An exposed phenylalanine, set on a helix among lysines, an aspartate and a tyrosine, marked the site addressed by this nanobody (VHH). The target was a ribosomal protein of the L7A family from Entomoplasmatales.

Target sequence: MNKTKLLNAIGLAYNSAKLIKGEKLLDSIKRNKVKFVILSTDMGASQKKKFSDKCKFYNIEFIDDVLTVDEISQACGSTTIVAIGVNDINIIKLIKNNL

Starting nanobody: ELQLVESGGGLVQAGGSLTVSCAASGDILNRGFVGWSRQAPGKERELVAEIVNAYRINYADTVKGRFTISRDNAKNTLYLQMNSLKPEDTAMYYCAAVVMVSESDSEEHWGQGTQVTVSG

Folding the sequences together gives this model.
């Protein structure tokens, strides 16, 4: 795993407006508008279960033990971000190559 | 309808290796949290290994470094490679899945088990 390159890929997704976060993420999972989901390691247990169950039901690939809330938030230069999604295939390949 | 069928159990000498397989039907491996559990005579069933997602696999402390869980999506099959087997690993080995049937509801599915016997 190369965490620096992973965080750079997330920053790229954010800066190119291809990062799905916040209230939109659950809806995007349900509507098949996201192909890869990153759940933070330290998000609340109830919320993590909610996201992971939906990803499984909608057959959306996810990770949940790689990045903390602080790491994701810092990569986006932003407020607290606990979970993110990506639909862009090239960004997803970049993320997966660095896991 | 949804089925998990284990195979590959048998008798093996201590220190030996064995792979057990679980053939799954339908979408059970994709829509489920899948893994292996075992039950020795007179003991409670214990989790051996589970795949949470493609990048997170949990093992029981008693099998870490010796057992490897994997899956072959083309064959719709879950595997457990068991190395450095000990008599204490003697058990019925079960393939299991917690399959999401709605956004928030799940069902447990279990195979019938395959016996692994490790002689000392």

All structures and binding changes here were predicted and scored by computer, not measured at the bench. Residues are numbered sequentially along each chain, not by an antibody scheme.

In the starting model, CDR1 lay against target Lys56 and that phenylalanine, Phe57. CDR3 covered more of the same helix and reached target Lys30, while CDR2 met the target loop from Phe62 to Asp65. This design served as the current lead until a variant outscored it.

The first variant combined Tyr55Leu+Met100Trp. In the binder, Tyr55 of CDR2 had rested on target Ile63 and Leu99, and Met100 of CDR3 on target Asp53 and Phe57. Predicted binding was far weaker, and the nanobody could not be placed reliably. Leucine may have covered too little of the nonpolar patch, or tryptophan may have been too bulky for the helix surface; the pair left this open.

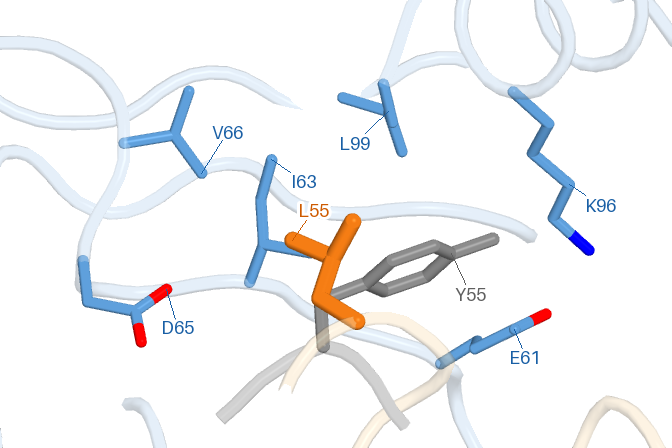
Tyr55Leu near target Ile63 and Leu99, with the old side chain in gray, the new one in orange and target residues in blue. Only one of the repeated predictions is pictured each time, with dashes for its possible hydrogen bonds; some don't hold up in repeat predictions, and the text doesn't count them.

Arg56Leu+Ser102Ala replaced a CDR2 arginine that formed salt bridges with target Asp64 and Asp65, along with a CDR3 serine that grazed target Phe57. The pair was predicted to be very damaging and gave no dependable complex. A likely cause was leucine, which offers neither charge nor hydrogen bonds to the aspartates, although the alanine may have contributed.

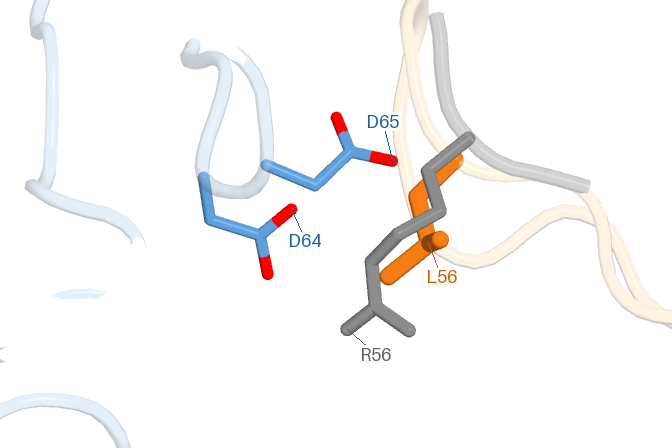
Arg56Leu beside target Asp64 and Asp65, with the variant superimposed on the earlier design's pose.

Ser102Arg changed only that serine at the edge of target Phe57. Predicted affinity fell sharply, and the binding mode became uncertain. The serine's slight contact did not explain so large a loss, but a long cationic side chain may have lacked room or been repelled by the lysine-rich helix.

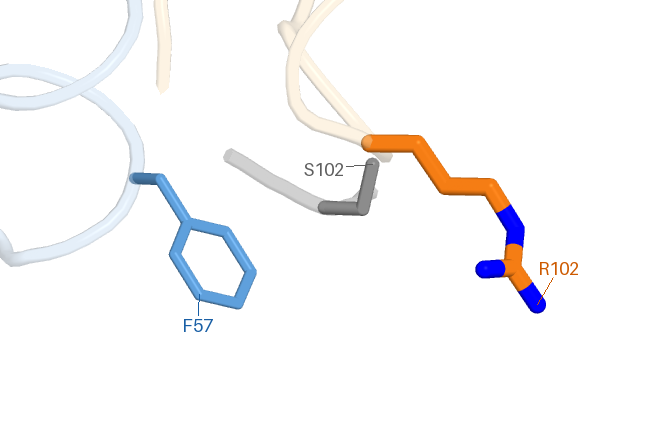
Ser102Arg next to target Phe57, overlaid on the earlier design's pose.

Asn53Gln lengthened a CDR2 side chain that lay against target Phe62 and hydrogen-bonded to target Asp64. This variant was far inferior by the score, with no trustworthy contacts to inspect. Glutamine carries the same amide one methylene farther out, so the position appeared to depend on reach as well as chemistry.

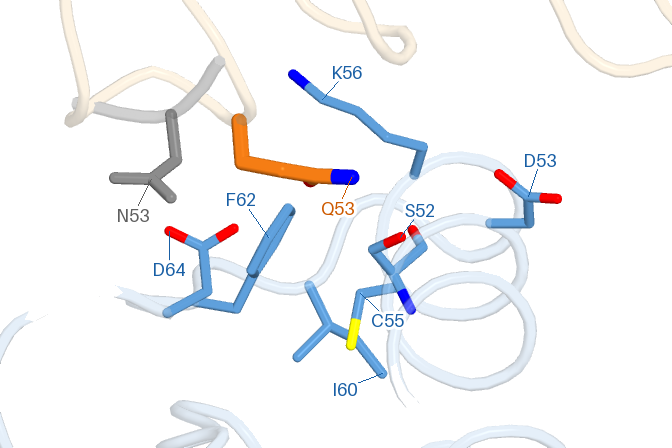
Asn53Gln among target Lys56, Phe62 and Asp64, shown in the earlier design's pose.

Arg31Lys+Gly32Ser altered neighbors in CDR1, where Arg31 leaned on target Phe57 and Gly32 made a backbone hydrogen bond to target Lys56. Predicted binding was stronger, and the variant became the current lead. Ser32 kept the backbone bond, Lys31 only brushed target Lys56 and Phe57, and binder Arg71 now sat near the like-charged target Lys56. These contacts did not account for the gain. Serine may have steadied the loop, being less flexible than glycine, but neither substitution was tested alone.

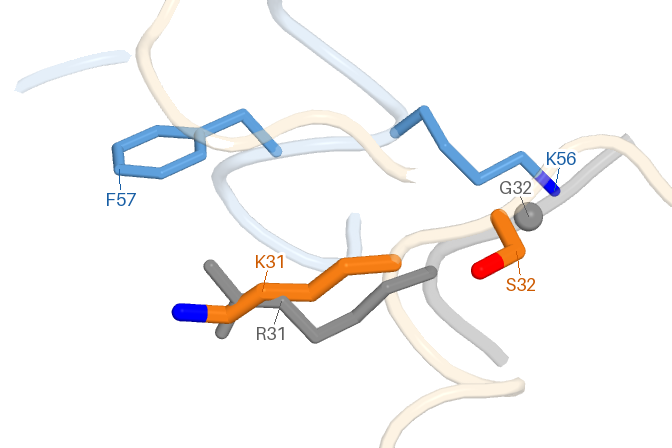
Arg31Lys+Gly32Ser alongside target Lys56 and Phe57.

On this new background, Asn53Glu put an acid in place of the amide that touched target Phe62 and bonded to target Asp64. It was predicted to weaken binding greatly, and no convincing complex emerged. Glutamate would bring negative charge toward the aspartate and lose the amide's hydrogen bond donor. Since neutral glutamine had also fared badly, the extra length alone may have been enough.

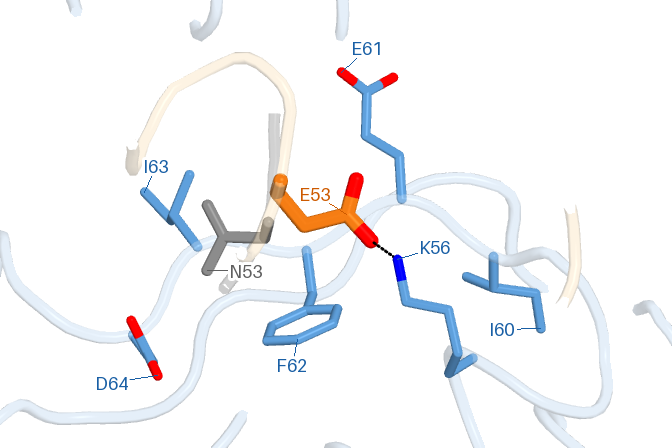
Asn53Glu with target Lys56, Phe62 and Asp64.

Ser32Gly+Val52Ile restored the glycine at the backbone bond to target Lys56 and enlarged a CDR2 valine that lightly touched target Lys56, Phe62 and Asp64. Predicted affinity fell far below that of the current lead, and the model could not settle on a placement. Glycine had been compatible with the starting interface, which cast some suspicion on crowding by isoleucine, though glycine beside binder Lys31 might have behaved differently.

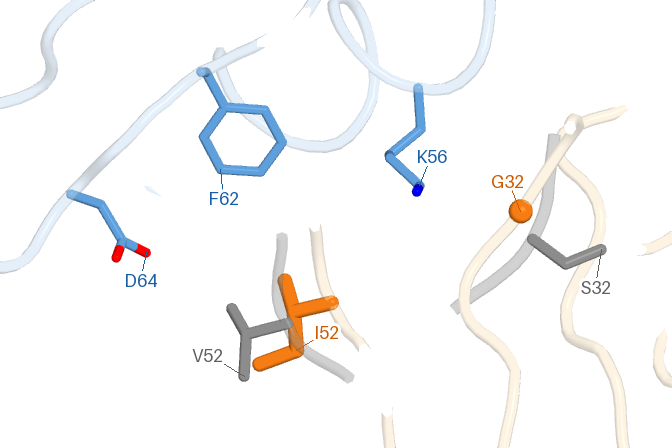
Ser32Gly+Val52Ile near target Lys56, Phe62 and Asp64.

Ser32Gly+Arg56Thr paired the same reversion with a change to the arginine that bridged to target Asp64 and Asp65. By the score, the result was greatly inferior, and its interface was unresolved. Threonine is polar but was perhaps too short to reach the aspartates, and the glycine may also have loosened CDR1.

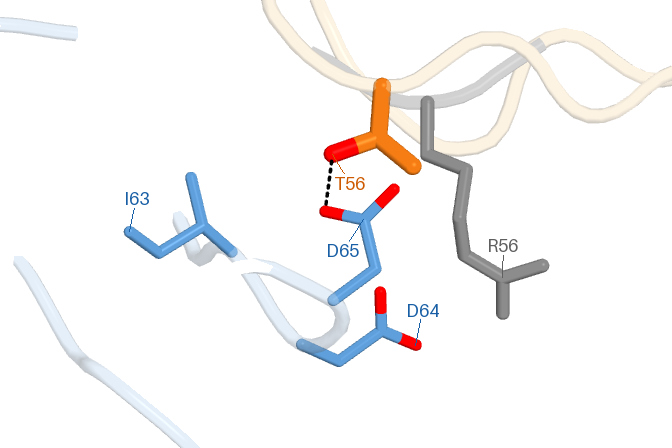
Arg56Thr by target Ile63, Asp64 and Asp65.

Phe33Leu exchanged a CDR1 ring that sat against target Ser52 and Lys56 for a branched aliphatic group. Predicted binding was much weaker, with no reliable docking geometry. A flat ring can lie along the methylene groups of a lysine, and the smaller leucine probably could not supply the same surface.

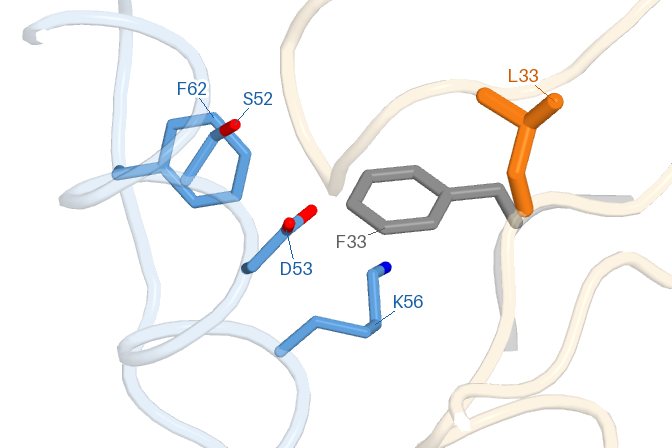
Phe33Leu near target Ser52, Asp53 and Lys56, superimposed on the earlier design's pose.

Glu103Tyr replaced the CDR3 glutamate that, in the current lead, contacted target Lys54 and hydrogen-bonded to target Tyr58. The substitution was predicted to be severely damaging and left the nanobody's position in doubt. A carboxylate seemed better suited than a bulky neutral ring to this basic corner, where the starting model had shown it in salt bridges with target Lys30 and Lys54.

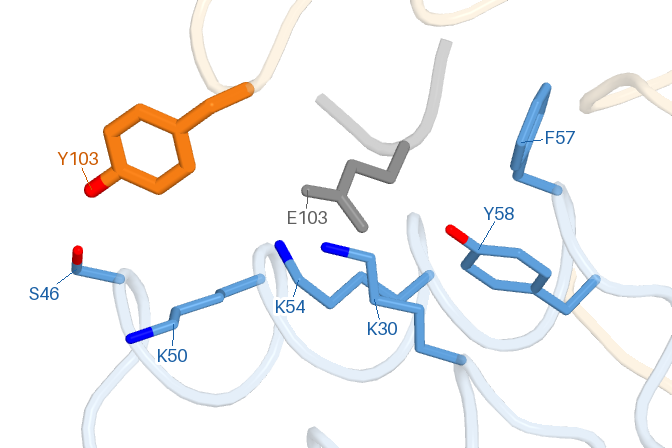
Glu103Tyr among target Lys30, Lys54, Phe57 and Tyr58, placed in the earlier design's pose.

Phe33Tyr added a hydroxyl to the ring lying against target Ser52 and Lys56. Predicted affinity rose substantially, making this the current lead, with Lys31 and Ser32 retained. Tyr33 still rested on target Lys56 and now hydrogen-bonded to both the side chains and the backbone of target Ser52 and Asp53. Elsewhere, binder Val52 gained a backbone hydrogen bond to target Lys56, while binder Tyr55 lost contact with target Phe36. Because this was a lone substitution, the gain belonged to it, most likely because the hydroxyl reached polar partners while the ring kept its packing.

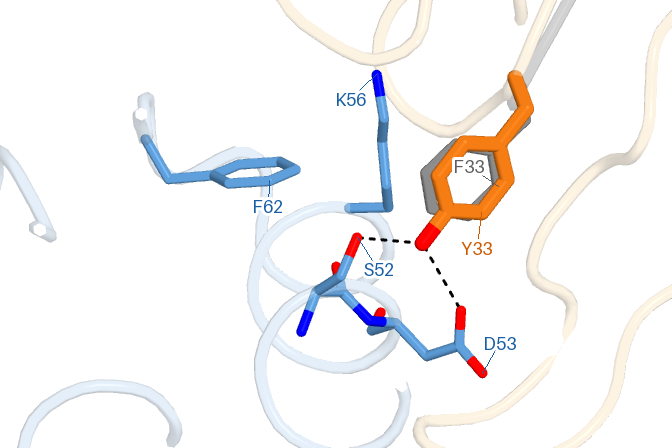
Phe33Tyr with target Ser52, Asp53 and Lys56.

Asn53Tyr+Val101Ile enlarged both the asparagine at target Phe62 and Asp64 and a CDR3 valine that skimmed target Phe57. Together they were predicted to weaken binding markedly, and the modelled complex was unreliable. Crowding by tyrosine would agree with the glutamine and glutamate results, but the isoleucine's share was unknown.

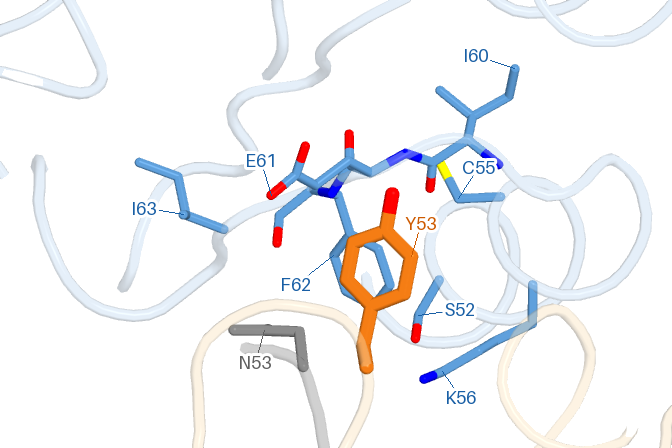
Asn53Tyr near target Lys56, Phe62 and Ile63, overlaid on the earlier design's pose.

In CDR1, Asn30Ser+Ser32Phe changed an asparagine in faint contact with target Lys56 and Asn59, plus the serine with the backbone bond to target Lys56. Predicted affinity fell steeply, and no clear binding mode remained. Only glycine and serine had appeared at binder position 32 in well-defined complexes, so a phenyl ring may have pushed the backbone from its partner. An effect of Asn30Ser on loop shape was also possible.

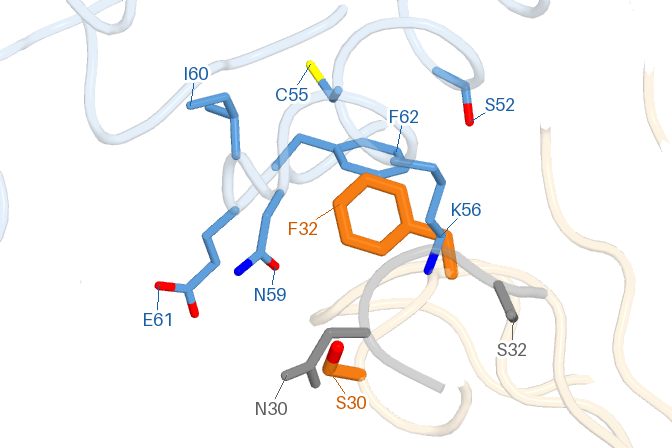
Asn30Ser+Ser32Phe around target Lys56 and Asn59, shown in the earlier design's pose.

Arg56His+Ser102Thr came next. In the current lead, binder Arg56 formed a salt bridge with target Asp64 and lay against Asp65, while binder Ser102 just reached target Phe57. The variant was superior by the score, and both substitutions were carried forward. His56 hydrogen-bonded to target Asp64 and nestled against both aspartates, whereas Thr102 remained marginal to target Phe57. A salt bridge therefore seemed dispensable here: histidine may have offered a blend of reach and hydrogen bonding that leucine and threonine lacked. Still, the credit could not be divided between the two substitutions.

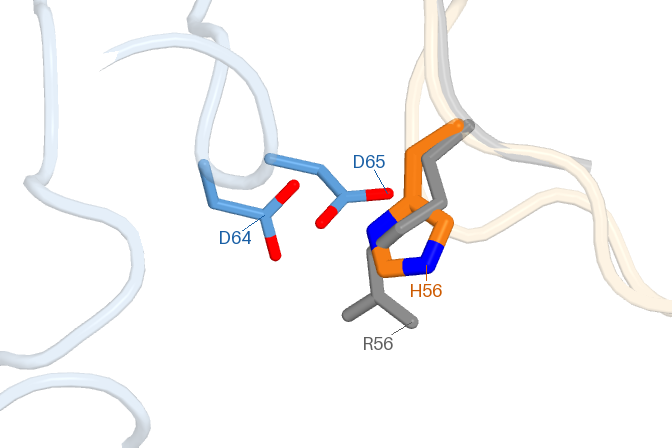
Arg56His beside target Asp64 and Asp65.

Tyr33Trp+Tyr55Thr replaced two binder tyrosines, the first bonded to target Ser52 and Asp53 and the second covering target Ile63 and Leu99. Predicted binding was far weaker than for the current lead, without a credible pose. Tryptophan is larger and lacks the hydroxyl, while threonine would leave much of the nonpolar patch bare. Either could have explained the loss.

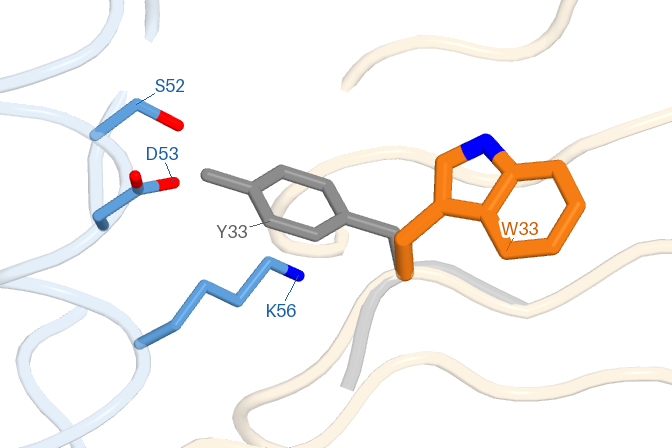
Tyr33Trp near target Ser52, Asp53 and Lys56, superimposed on the earlier design's pose.

Asn53Tyr+Met100Val again changed the asparagine at target Phe62 and Asp64, now with the methionine that stretched across target Asp53, Lys56 and Phe57. The combination was predicted to be highly damaging, and its contacts could not be assigned with confidence. Tyrosine may once more have been too large, and a short, branched valine probably could not span the helix as methionine had.

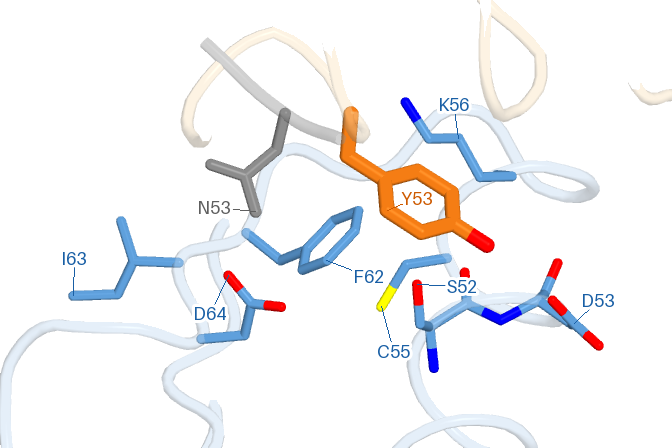
Asn53Tyr among target Lys56, Phe62 and Asp64, placed in the earlier design's pose.

Tyr55Thr+Glu103Val altered both flanks of the interface. Binder Tyr55 lay on target Ile63 and Leu99, and binder Glu103 now formed a salt bridge with target Lys30, bonded to Tyr58 and touched Lys54 and Phe57. Predicted affinity fell a long way, leaving no well-defined complex. Valine can make neither polar interaction and threonine offers little packing surface, so both flanks may have suffered.

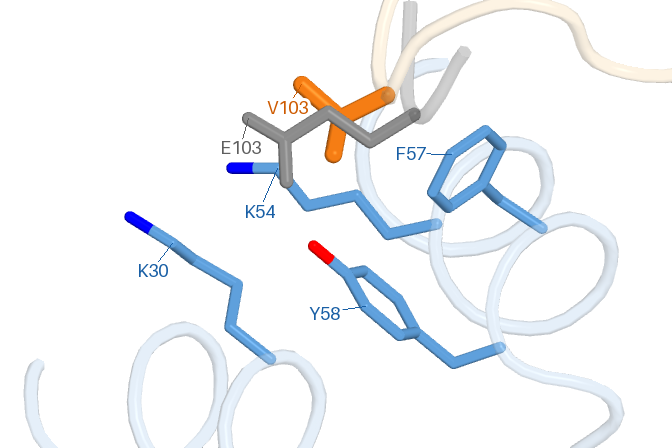
Glu103Val with target Lys30, Lys54, Phe57 and Tyr58.

Lys31Ile+Tyr55Asp exchanged the lysine that brushed target Lys56 and Phe57 and the tyrosine over target Ile63 and Leu99. The variant was much inferior by the score and could not be positioned with any certainty. Setting a small charged group against nonpolar side chains is usually costly, which made the aspartate the likelier cause, although isoleucine was not tested separately.

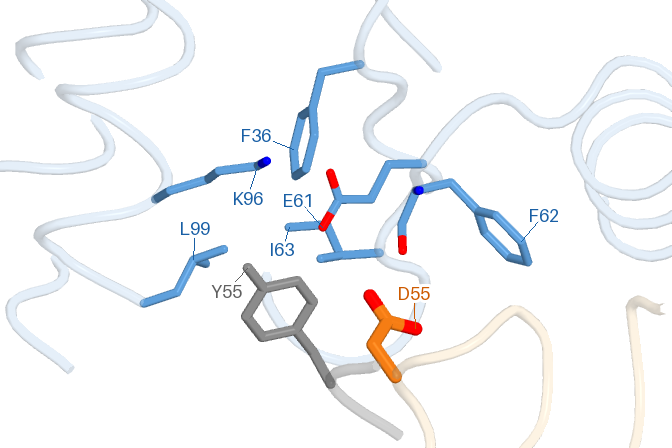
Tyr55Asp near target Phe36, Ile63 and Leu99, overlaid on the earlier design's pose.

The best design overall carried Arg31Lys+Gly32Ser+Phe33Tyr+Arg56His+Ser102Thr. Its predicted binding was far stronger than that of the starting nanobody, and its interface was modelled with confidence.

Final nanobody: ELQLVESGGGLVQAGGSLTVSCAASGDILNKSYVGWSRQAPGKERELVAEIVNAYHINYADTVKGRFTISRDNAKNTLYLQMNSLKPEDTAMYYCAAVVMVTESDSEEHWGQGTQVTVSG

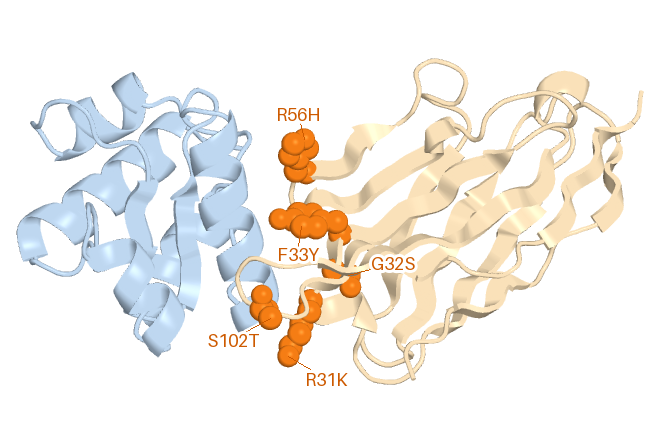
The whole final complex, with the target in pale blue, the binder in pale orange and the side chains that differ from the start as orange spheres.

The predictions favored a binder that held both the target helix and the loop after it. On the helix, the clearest preference was for tyrosine at binder position 33, with its ring on target Lys56 and its hydroxyl toward target Ser52 and Asp53. Binder Ser32 and Val52 added backbone hydrogen bonds to target Lys56. From CDR3, a flexible nonpolar Met100 lay across target Phe57, and an acidic Glu103 met target Lys30, Lys54 and Tyr58. On the loop, the favored CDR2 had a short amide at position 53 for target Phe62 and Asp64, an aromatic ring at 55 for target Ile63 and Leu99, and a hydrogen bond donor with enough reach, histidine or arginine, at 56 for the target aspartates.

Single substitutions argued against lengthening binder Asn53, trading the ring at 33 for leucine, placing arginine at 102 or replacing the acid at 103 with tyrosine. With less certainty, paired substitutions argued against bulk at binder positions 32 and 52, smaller side chains at 55, leucine or threonine at 56, and tryptophan or valine at 100. Overall, the predictions favored modest changes that preserved the packing and gave nearby polar groups on the target a partner.